The binder covered a stretch of helix on its target, with acidic side chains beside exposed hydrophobic ones, together with the following loop, the start of another helix and the C-terminal tail. The target was a putative transcriptional regulator from Burkholderiales, possibly just one domain of it, and the binder was an antibody Fv.

Target sequence: MSTTTIRLEDDMKARVSEAAARAGKTSHAFIRDAIAESVEQAEFDAEMDRICEERWAEFLKTGEAIPFDEVKTYLDAKVAGKPAVRPKPRKILE

Starting Fv: VH: EVQLVQSGAEVKKPGESLKISCKGSGYNFTVSLLHWVRQAPGQRLEWMGSILVKTSGTAYNQKFKDRFVFSLDTSVSTAYLQISSLKAEDTAVYYCARRTPYGLDYWGQGTTVTVSS VL: DIQMTQSPSSVSASVGDRVTITCSASQGFSYSLNWYQQKPGKAPKLLIYHARRLQSGVPSRFSGSGSGTDFTLTISSLQPEDFATYYCQYLYIVTATFGGGTKLEIK

This is the structural model for those sequences.
Amino acid sequence: MSTTTIRLEDDMKARVSEAAARAGKTSHAFIRDAIAESVEQAEFDAEMDRICEERWAEFLKTGEAIPFDEVKTYLDAKVAGKPAVRPKPRKILE
Amino acid sequence: EVQLVQSGAEVKKPGESLKISCKGSGYNFTVSLLHWVRQAPGQRLEWMGSILVKTSGTAYNQKFKDRFVFSLDTSVSTAYLQISSLKAEDTAVYYCARRTPYGLDYWGQGTTVTVSS
Amino acid sequence: DIQMTQSPSSVSASVGDRVTITCSASQGFSYSLNWYQQKPGKAPKLLIYHARRLQSGVPSRFSGSGSGTDFTLTISSLQPEDFATYYCQYLYIVTATFGGGTKLEIK
């Protein structure tokens, strides 16, 4: 385990302390949880962007696509370590 | 640089036809999806439909299925919107726009169509 | 068919104010929700995609948020150049639906 130090303005530090107390957490736990959530969101967004770009390139060639909500469902299952069936493209234009 | 350049303004009478062009440059036009969007004076943006250049496949907003036809001429990297049997309510600015997974990132400058007696 | 309800239809605010605009969709998927800015006589400009991601070149005072079917565009400190009409858009593969728009007037 290692430590990283950041500077916070006094009013932000007070706001963090108050928010943490409302959540039943120490300021340290509140900050760690917030950082973890931000990192997880950034990683999910990057993987979604990669998949969307790959599928988009294929759609532009074939006219077949996979709805974004099905991609998200697949990704959520994959991140949770659960079995997931990759959705199949289908024709969506006339 | 990516550009979508549309044909110039049109003044028409009811019952006539017109064809708006949208020429793409600065990217691979043949591998793209284009949207057509209309905006009547003082009104909201209104999605009309899209066309996939590679296959000529289309999706139309049901409102525009009758008199509005999308087409392509890939030899000149151009998409077309044809409007037949023009009505006064067709008075609007018509836009073409390029679709990416993220949104409509490049738009034509718009073509103003005025339909009046 | 996706229905989009955008509110308010207009808002007057002063330079420096925090402004929020809301958009409700009949179906919720944040990866389909975009925001556009349109100035008079100009084509719309993409501001935010996937509900919260800033398009390149868009000032950081713009932000998007939302979950489920309810989404918000926020301008944290209004500038004179932000006078425009703002549209949310539900973008679904090859189709799109725009909200009714919000005209932002600066006073």

All structures, and all verdicts on whether a change helped or hurt binding, came from computation rather than measurement. H: and L: mark the binder's heavy and light chains, numbered sequentially along each, and unprefixed residues belong to the target. Each round altered the parent sequence, meaning the best design up to that point.

## Round 1

In H:T55N/H:R99A/L:S30D, the threonine had grazed K61, T62 and G63, the arginine had rested on W56, and the serine had no lasting contact. The combination was predicted to be tolerated, with no clear gain, so the parent sequence stayed. Alanine still reached W56, suggesting that the long cationic side chain was dispensable. The asparagine remained peripheral and the aspartate found no partner.

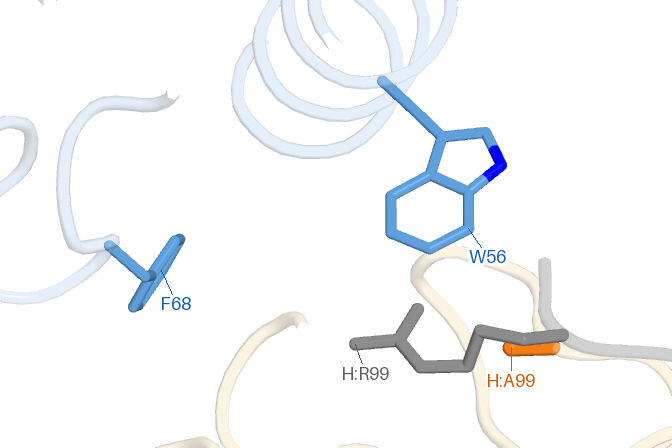
H:R99A is shown near W56 and F68, with the old side chain gray, the new one orange and target residues blue. Here and below, any dashes link polar atoms that lie close in one sampled model; the text goes by what most predictions agree on, which may be fewer bonds.

## Round 2

H:S32G/H:R99E/L:F29Y replaced a serine skimming L60, the arginine on W56 and a phenylalanine lying against F68. The variant ranked worse. The Fv adopted a different pose, in which H:E99 formed a salt bridge with R55 but L:Y29 had no stable contact. The new ion pair apparently did not compensate for the rearrangement.

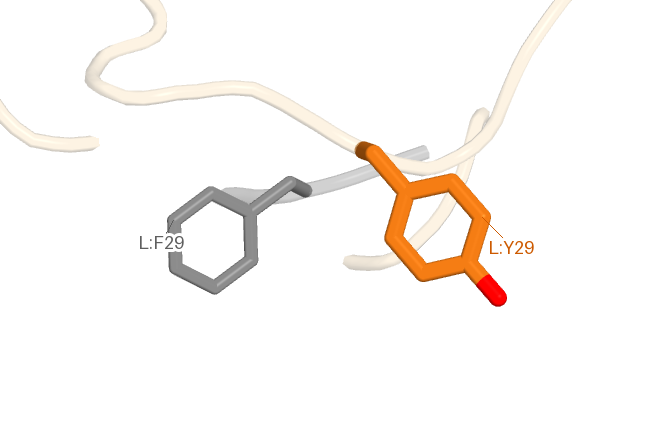
L:F29Y is shown with the parent binder overlaid on the variant's pose, and no target residue close enough to draw.

## Round 3

H:T55W/H:T100F/L:V94Y introduced aromatic rings throughout. The threonines had only brushed K61 to G63 and W56, respectively, while the valine nestled among F59, I92 and L93. The result was computed to be highly unfavorable, and no reliable pose emerged. Crowding around position L:94 was a plausible cause, though any of the rings could have contributed.

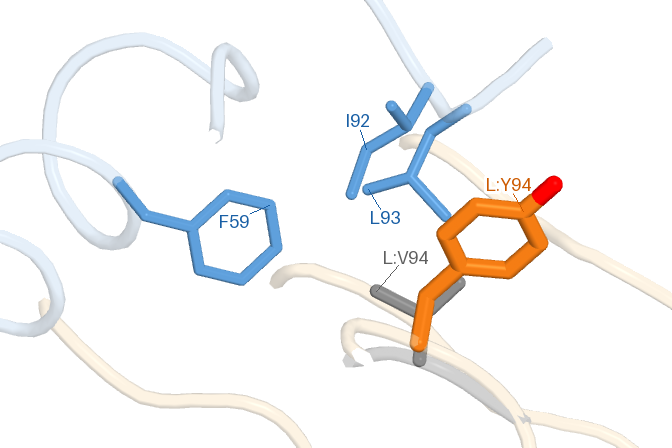
L:V94Y is overlaid on the parent's pose beside F59, I92 and L93.

## Round 4

H:T55N/H:R99A/L:R52H repeated the heavy-chain changes of round 1, at the marginal threonine and the arginine on W56. The light-chain arginine had leaned on Q41 and paired with D45. This set was predicted to be advantageous and became the parent sequence.

L:H52 hydrogen-bonded to both Q41 and D45, while H:L33 gained contact with F59 and H:P101 with C52. Since the heavy-chain pair had appeared in a neutral variant, the histidine was the likeliest source of the gain. A compact polar ring may have suited this site better than a flexible charged chain.

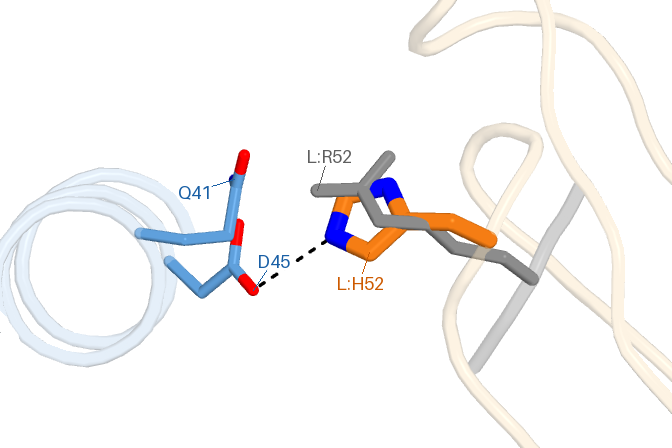
L:R52H is shown with Q41 and D45.

## Round 5

Before H:L52V/H:P101T/L:G28F, the leucine spanned F59, L60 and L93, the proline sat against C52 and W56, and the glycine lay just within reach of F68. The variant was inferior by the score. Threonine kept the proline's partners, but valine missed L60 and phenylalanine found nothing to hold. Neighboring heavy-chain contacts with W56, F59 and L60 also vanished, suggesting a looser hydrophobic interface.

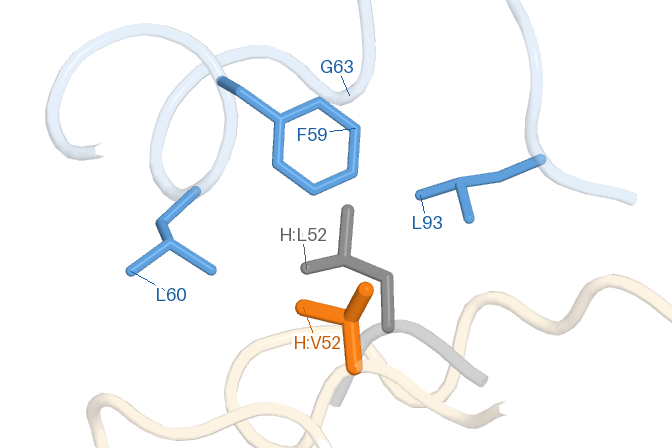
H:L52V is shown among F59, L60, G63 and L93.

## Round 6

H:S32D/H:L33R/H:Y102I changed the serine near L60, the leucine covering W56 and F59, and a tyrosine that lay against D49 and E53 and hydrogen-bonded to the latter. The design ranked much worse, and its placement could not be modelled with confidence. Putting charges beside a hydrophobic patch and removing a hydrogen-bonding group were both likely liabilities.

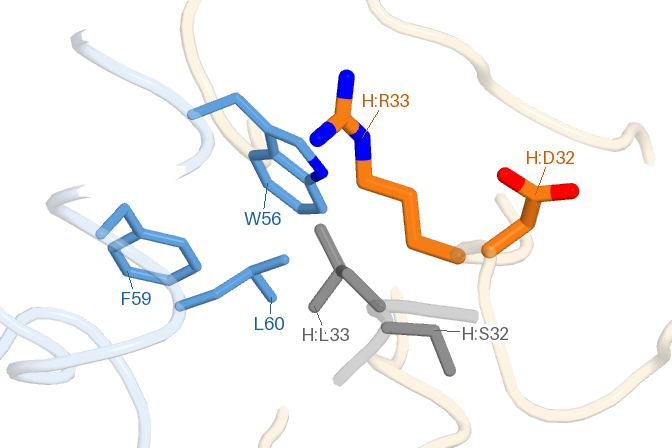
H:L33R and H:S32D are shown with W56, F59 and L60.

## Round 7

In H:V31A/L:S32I/L:Y92D, the valine had contacted L60 and the serine had no regular partner. The tyrosine had lain on P67 and F68, hydrogen-bonding to the I66 backbone. The changes were computed to be favorable and were carried forward as the new parent sequence.

L:D92 formed a salt bridge with R55 and a hydrogen bond to the F68 backbone. L:I32 and L:Y31 both settled against F68, and new hydrogen bonds linked L:Y31 to D45 and H:K54 to the K61 backbone. Meanwhile, H:A31 and H:L52 eased away from L60. Better burial of F68 beside a complementary charge pair probably explained the gain, although no change was tested alone.

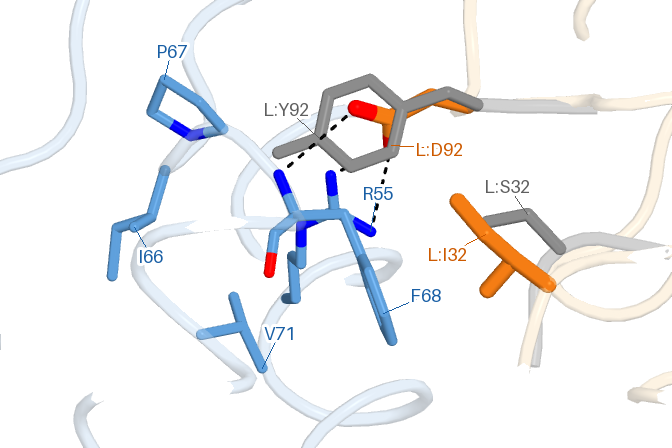
L:Y92D and L:S32I are shown with R55, I66, P67, F68 and V71.

## Round 8

H:L52M/H:K54H/L:Y31N altered the leucine on F59 and L93, the lysine bonded to the K61 backbone, and the tyrosine that bridged F44, M48 and F68 while bonding to D45. The effect was predicted to be severely damaging. Methionine added L60 to the leucine's contacts, but histidine only grazed L60 and asparagine only F44. Losing the tyrosine's broad ring and the lysine's hydrogen bond probably dominated.

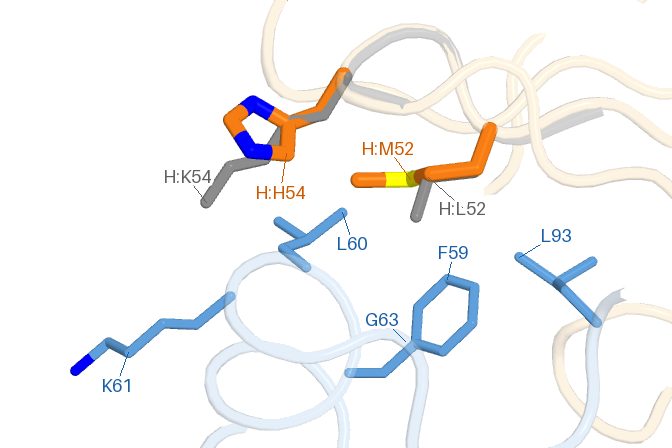
H:L52M and H:K54H are shown with F59, L60, K61, G63 and L93.

## Round 9

H:T58A/L:S30R/L:I32V involved a threonine bonded backbone to backbone with E94, a serine at the fringe of F68 and K72, and the isoleucine on F68. It ranked worse than the parent sequence. The backbone bond survived, as expected of a main-chain interaction, valine still met F68, and arginine gained a hydrogen bond to Q41. These contacts did not explain the decline.

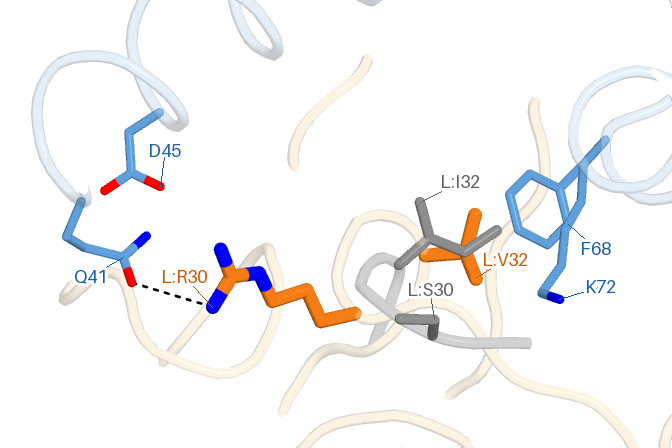
L:S30R and L:I32V are shown with Q41, D45, F68 and K72.

## Round 10

With H:L52F/L:Y31M/L:I93K, the leucine on F59 and L93 and the tyrosine on F44, D45, M48 and F68 were changed again, along with an isoleucine touching R55, W56, F59 and I92. The outcome was computed to be unfavorable. Phenylalanine exchanged F59 for L60 and G63, methionine kept only F68, and lysine contacted W56 and A65. The L:D92 salt bridge with R55 also broke, perhaps disturbed by the adjacent positive charge.

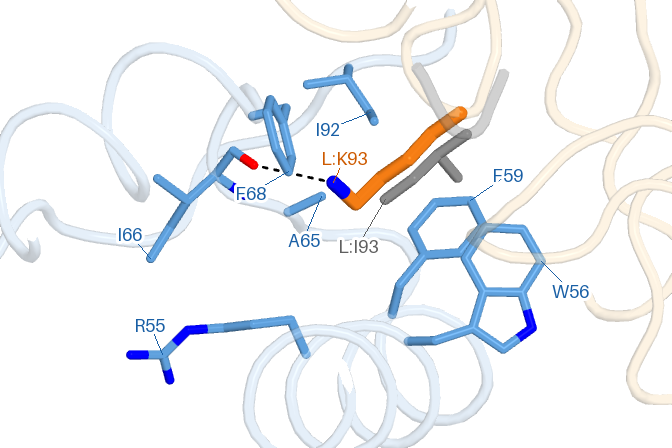
L:I93K is shown with R55, W56, F59, A65, I66, F68 and I92.

## Round 11

H:S32K/H:T100N/L:H52F replaced residues at the margins of L60 and W56, plus the histidine bonded to Q41 and D45. By the score, this design was inferior. Neither heavy-chain replacement made a firm contact. Phenylalanine lay against D45 but could not supply the histidine's hydrogen bonds, and L:Y31 lost its own bond to D45. This site seemed to need polar groups more than a ring as such.

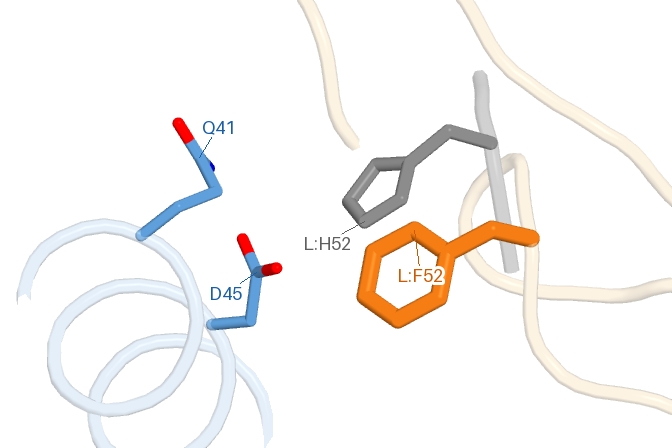
L:H52F is shown beside Q41 and D45.

## Round 12

Ahead of H:K54I/L:S30L/L:V94M, the lysine bonded to the K61 backbone, the serine skimmed F68 and K72, and the valine sat among F59, I92 and L93. The set was predicted to be damaging. Leucine reached K72, but isoleucine could not replace the hydrogen bond and methionine missed I92. Together with round 3, this hinted that L:94 suited a short, branched side chain.

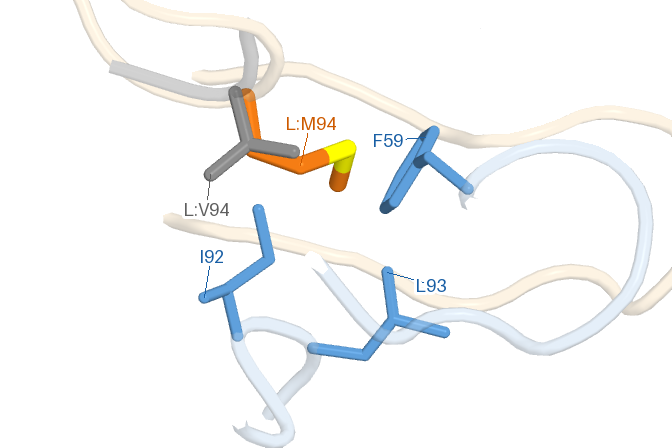
L:V94M is shown with F59, I92 and L93.

## Round 13

H:G57R/H:P101F/L:S30T changed a glycine just short of L93 and E94, the proline on W56 and the serine near F68 and K72. The variant ranked far worse. Every new residue made contacts: arginine with L93 and E94, phenylalanine with C52, W56 and F68, and threonine with D69. However, the bonds from H:K54 to K61, L:Y31 to D45 and L:D92 to R55 disappeared. Added bulk may have displaced these polar anchors.

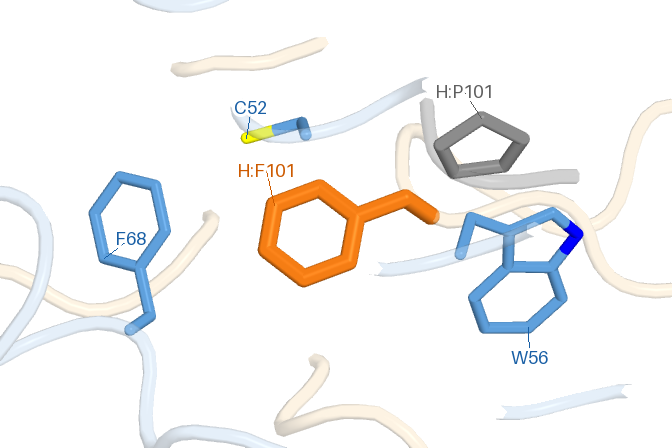
H:P101F is shown with C52, W56 and F68.

## Round 14

In H:L33V/H:L52I/H:A59I, the first leucine had covered W56 and F59, the second F59 and L93, and the alanine had brushed I92 and L93. These conservative changes were computed to be unfavorable. H:V33 lost F59, H:I52 lost L93, and H:I59 remained marginal. The backbone bond to E94 also went. Leucine's shape, beyond its hydrophobicity, seemed to matter.

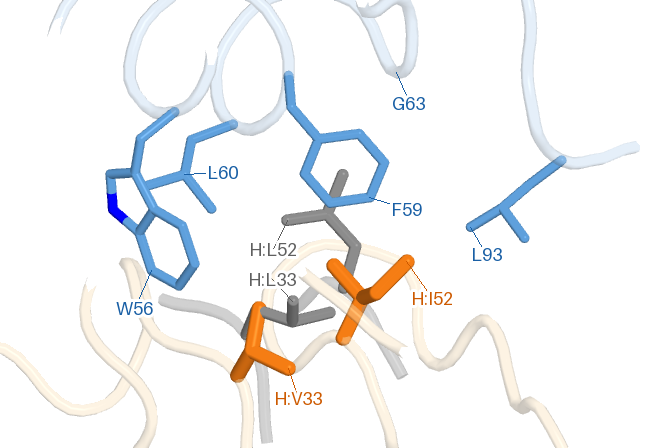
H:L52I and H:L33V are shown with W56, F59, L60, G63 and L93.

## Round 15

H:K54A/H:A99Q/L:D92Y replaced the lysine bonded to K61, the alanine at the edge of W56, and the aspartate engaging R55 and F68. The result was markedly inferior by the score. Glutamine reached W56 and the restored tyrosine hydrogen-bonded to D69, but the links to R55 and K61 were gone, and L:I32 left F68. This supported a role for the aspartate without isolating it.

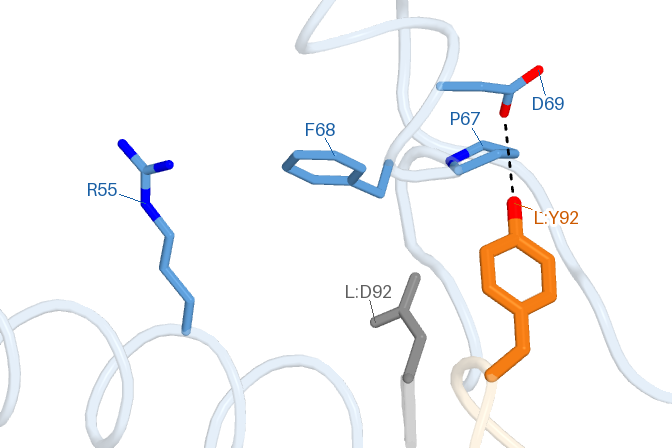
L:D92Y is shown with R55, P67, F68 and D69.

## Round 16

H:Y102W/L:Y31Q/L:I32V changed the tyrosine bonded to E53, the tyrosine spanning F44, D45, M48 and F68, and the isoleucine on F68. It was predicted to be damaging. Tryptophan touched E53 without a hydrogen bond, glutamine retained only M48, and valine stayed on F68. Both tyrosine sites appeared to benefit from having a ring and a hydroxyl together.

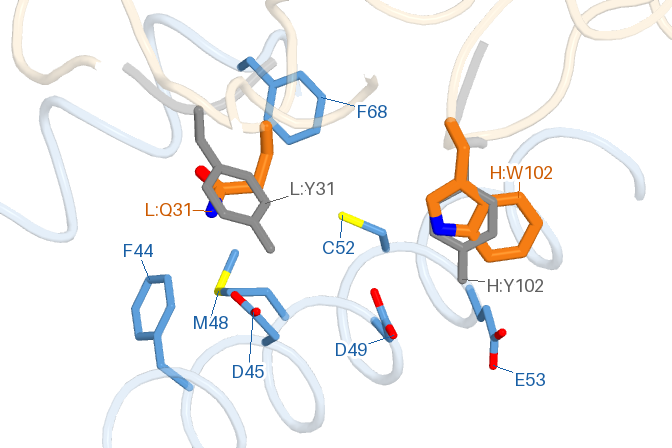
L:Y31Q and H:Y102W are shown with F44, D45, M48, D49, C52, E53 and F68.

## Round 17

H:L33S/H:G57N/L:R53T altered the leucine on W56 and F59, the glycine near the tail, and an arginine salt-bridged to D45 and D49. The design ranked worse. Asparagine met L93 and E94, but serine fell short of F59 and threonine made no lasting contact. Leaving the acidic patch without its countercharge was probably part of the cost.

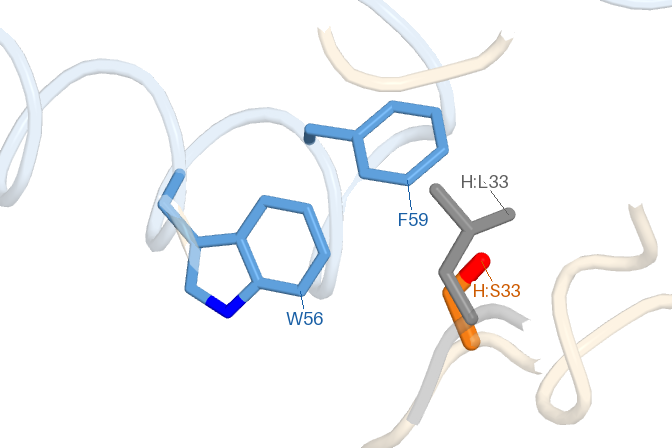
H:L33S is shown beside W56 and F59.

## Round 18

Before H:S32Y/H:P101Y/L:S30T, the heavy-chain serine skimmed L60, the proline rested on W56, and the light-chain serine bordered F68 and K72. The combination was computed to be strongly unfavorable. H:Y101 contacted C52, E53 and W56 and hydrogen-bonded to E53, while the other replacements found no partner. As in round 13, the bonds from H:K54 to K61 and L:Y31 to D45 broke, suggesting that a large ring at H:101 shifted the fit.

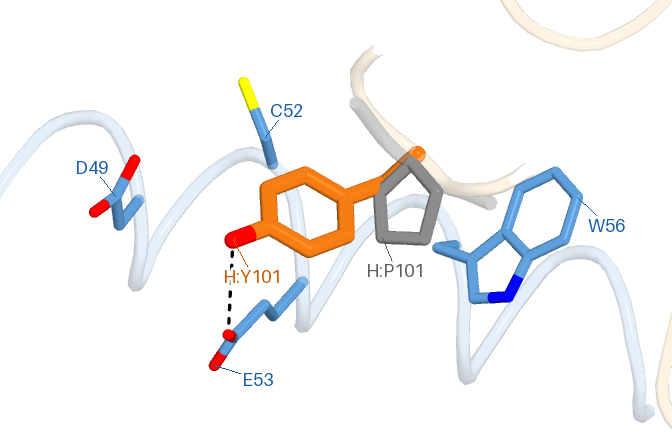
H:P101Y is shown with D49, C52, E53 and W56.

## The resulting design

The best design was that of round 7, carrying H:V31A/H:T55N/H:R99A/L:S32I/L:R52H/L:Y92D. It ranked far better than the start, and its interface was predicted with confidence.

Final Fv: VH: EVQLVQSGAEVKKPGESLKISCKGSGYNFTASLLHWVRQAPGQRLEWMGSILVKNSGTAYNQKFKDRFVFSLDTSVSTAYLQISSLKAEDTAVYYCARATPYGLDYWGQGTTVTVSS VL: DIQMTQSPSSVSASVGDRVTITCSASQGFSYILNWYQQKPGKAPKLLIYHAHRLQSGVPSRFSGSGSGTDFTLTISSLQPEDFATYYCQYLDIVTATFGGGTKLEIK

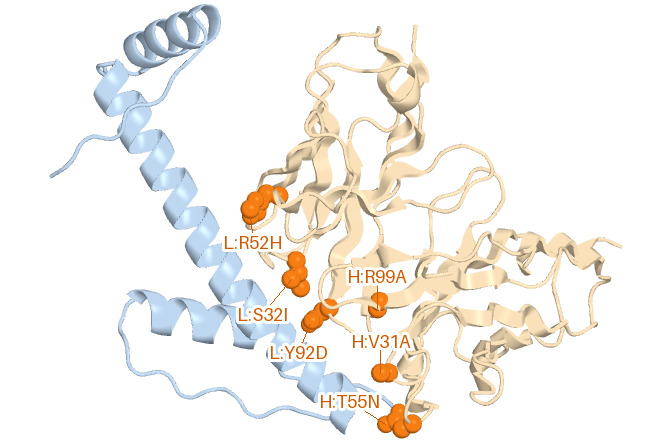
The whole final complex is shown with the target pale blue, the binder pale orange and side chains that differ from the start as orange spheres.

Because changes always came in groups, preferences at single positions remained inferences. On the hydrophobic surface of W56, F59, I92 and L93, the predictions favored modest nonpolar side chains: leucines at H:33 and H:52, proline at H:101, isoleucine at L:93 and valine at L:94. Around F68 they favored isoleucine at L:32 and tyrosine at L:31, which also reached F44, M48 and D45.

The polar sites were predicted to need matched partners: L:H52 for Q41 and D45, L:R53 for D45 and D49, H:Y102 for E53, L:D92 for R55, and H:K54 for the K61 backbone. H:58 held E94 through its main chain. The predictions argued against large rings at H:101 or L:94, charges at H:33 or L:93, replacing either anchoring tyrosine, and gaining peripheral contacts at the expense of established hydrogen bonds and salt bridges.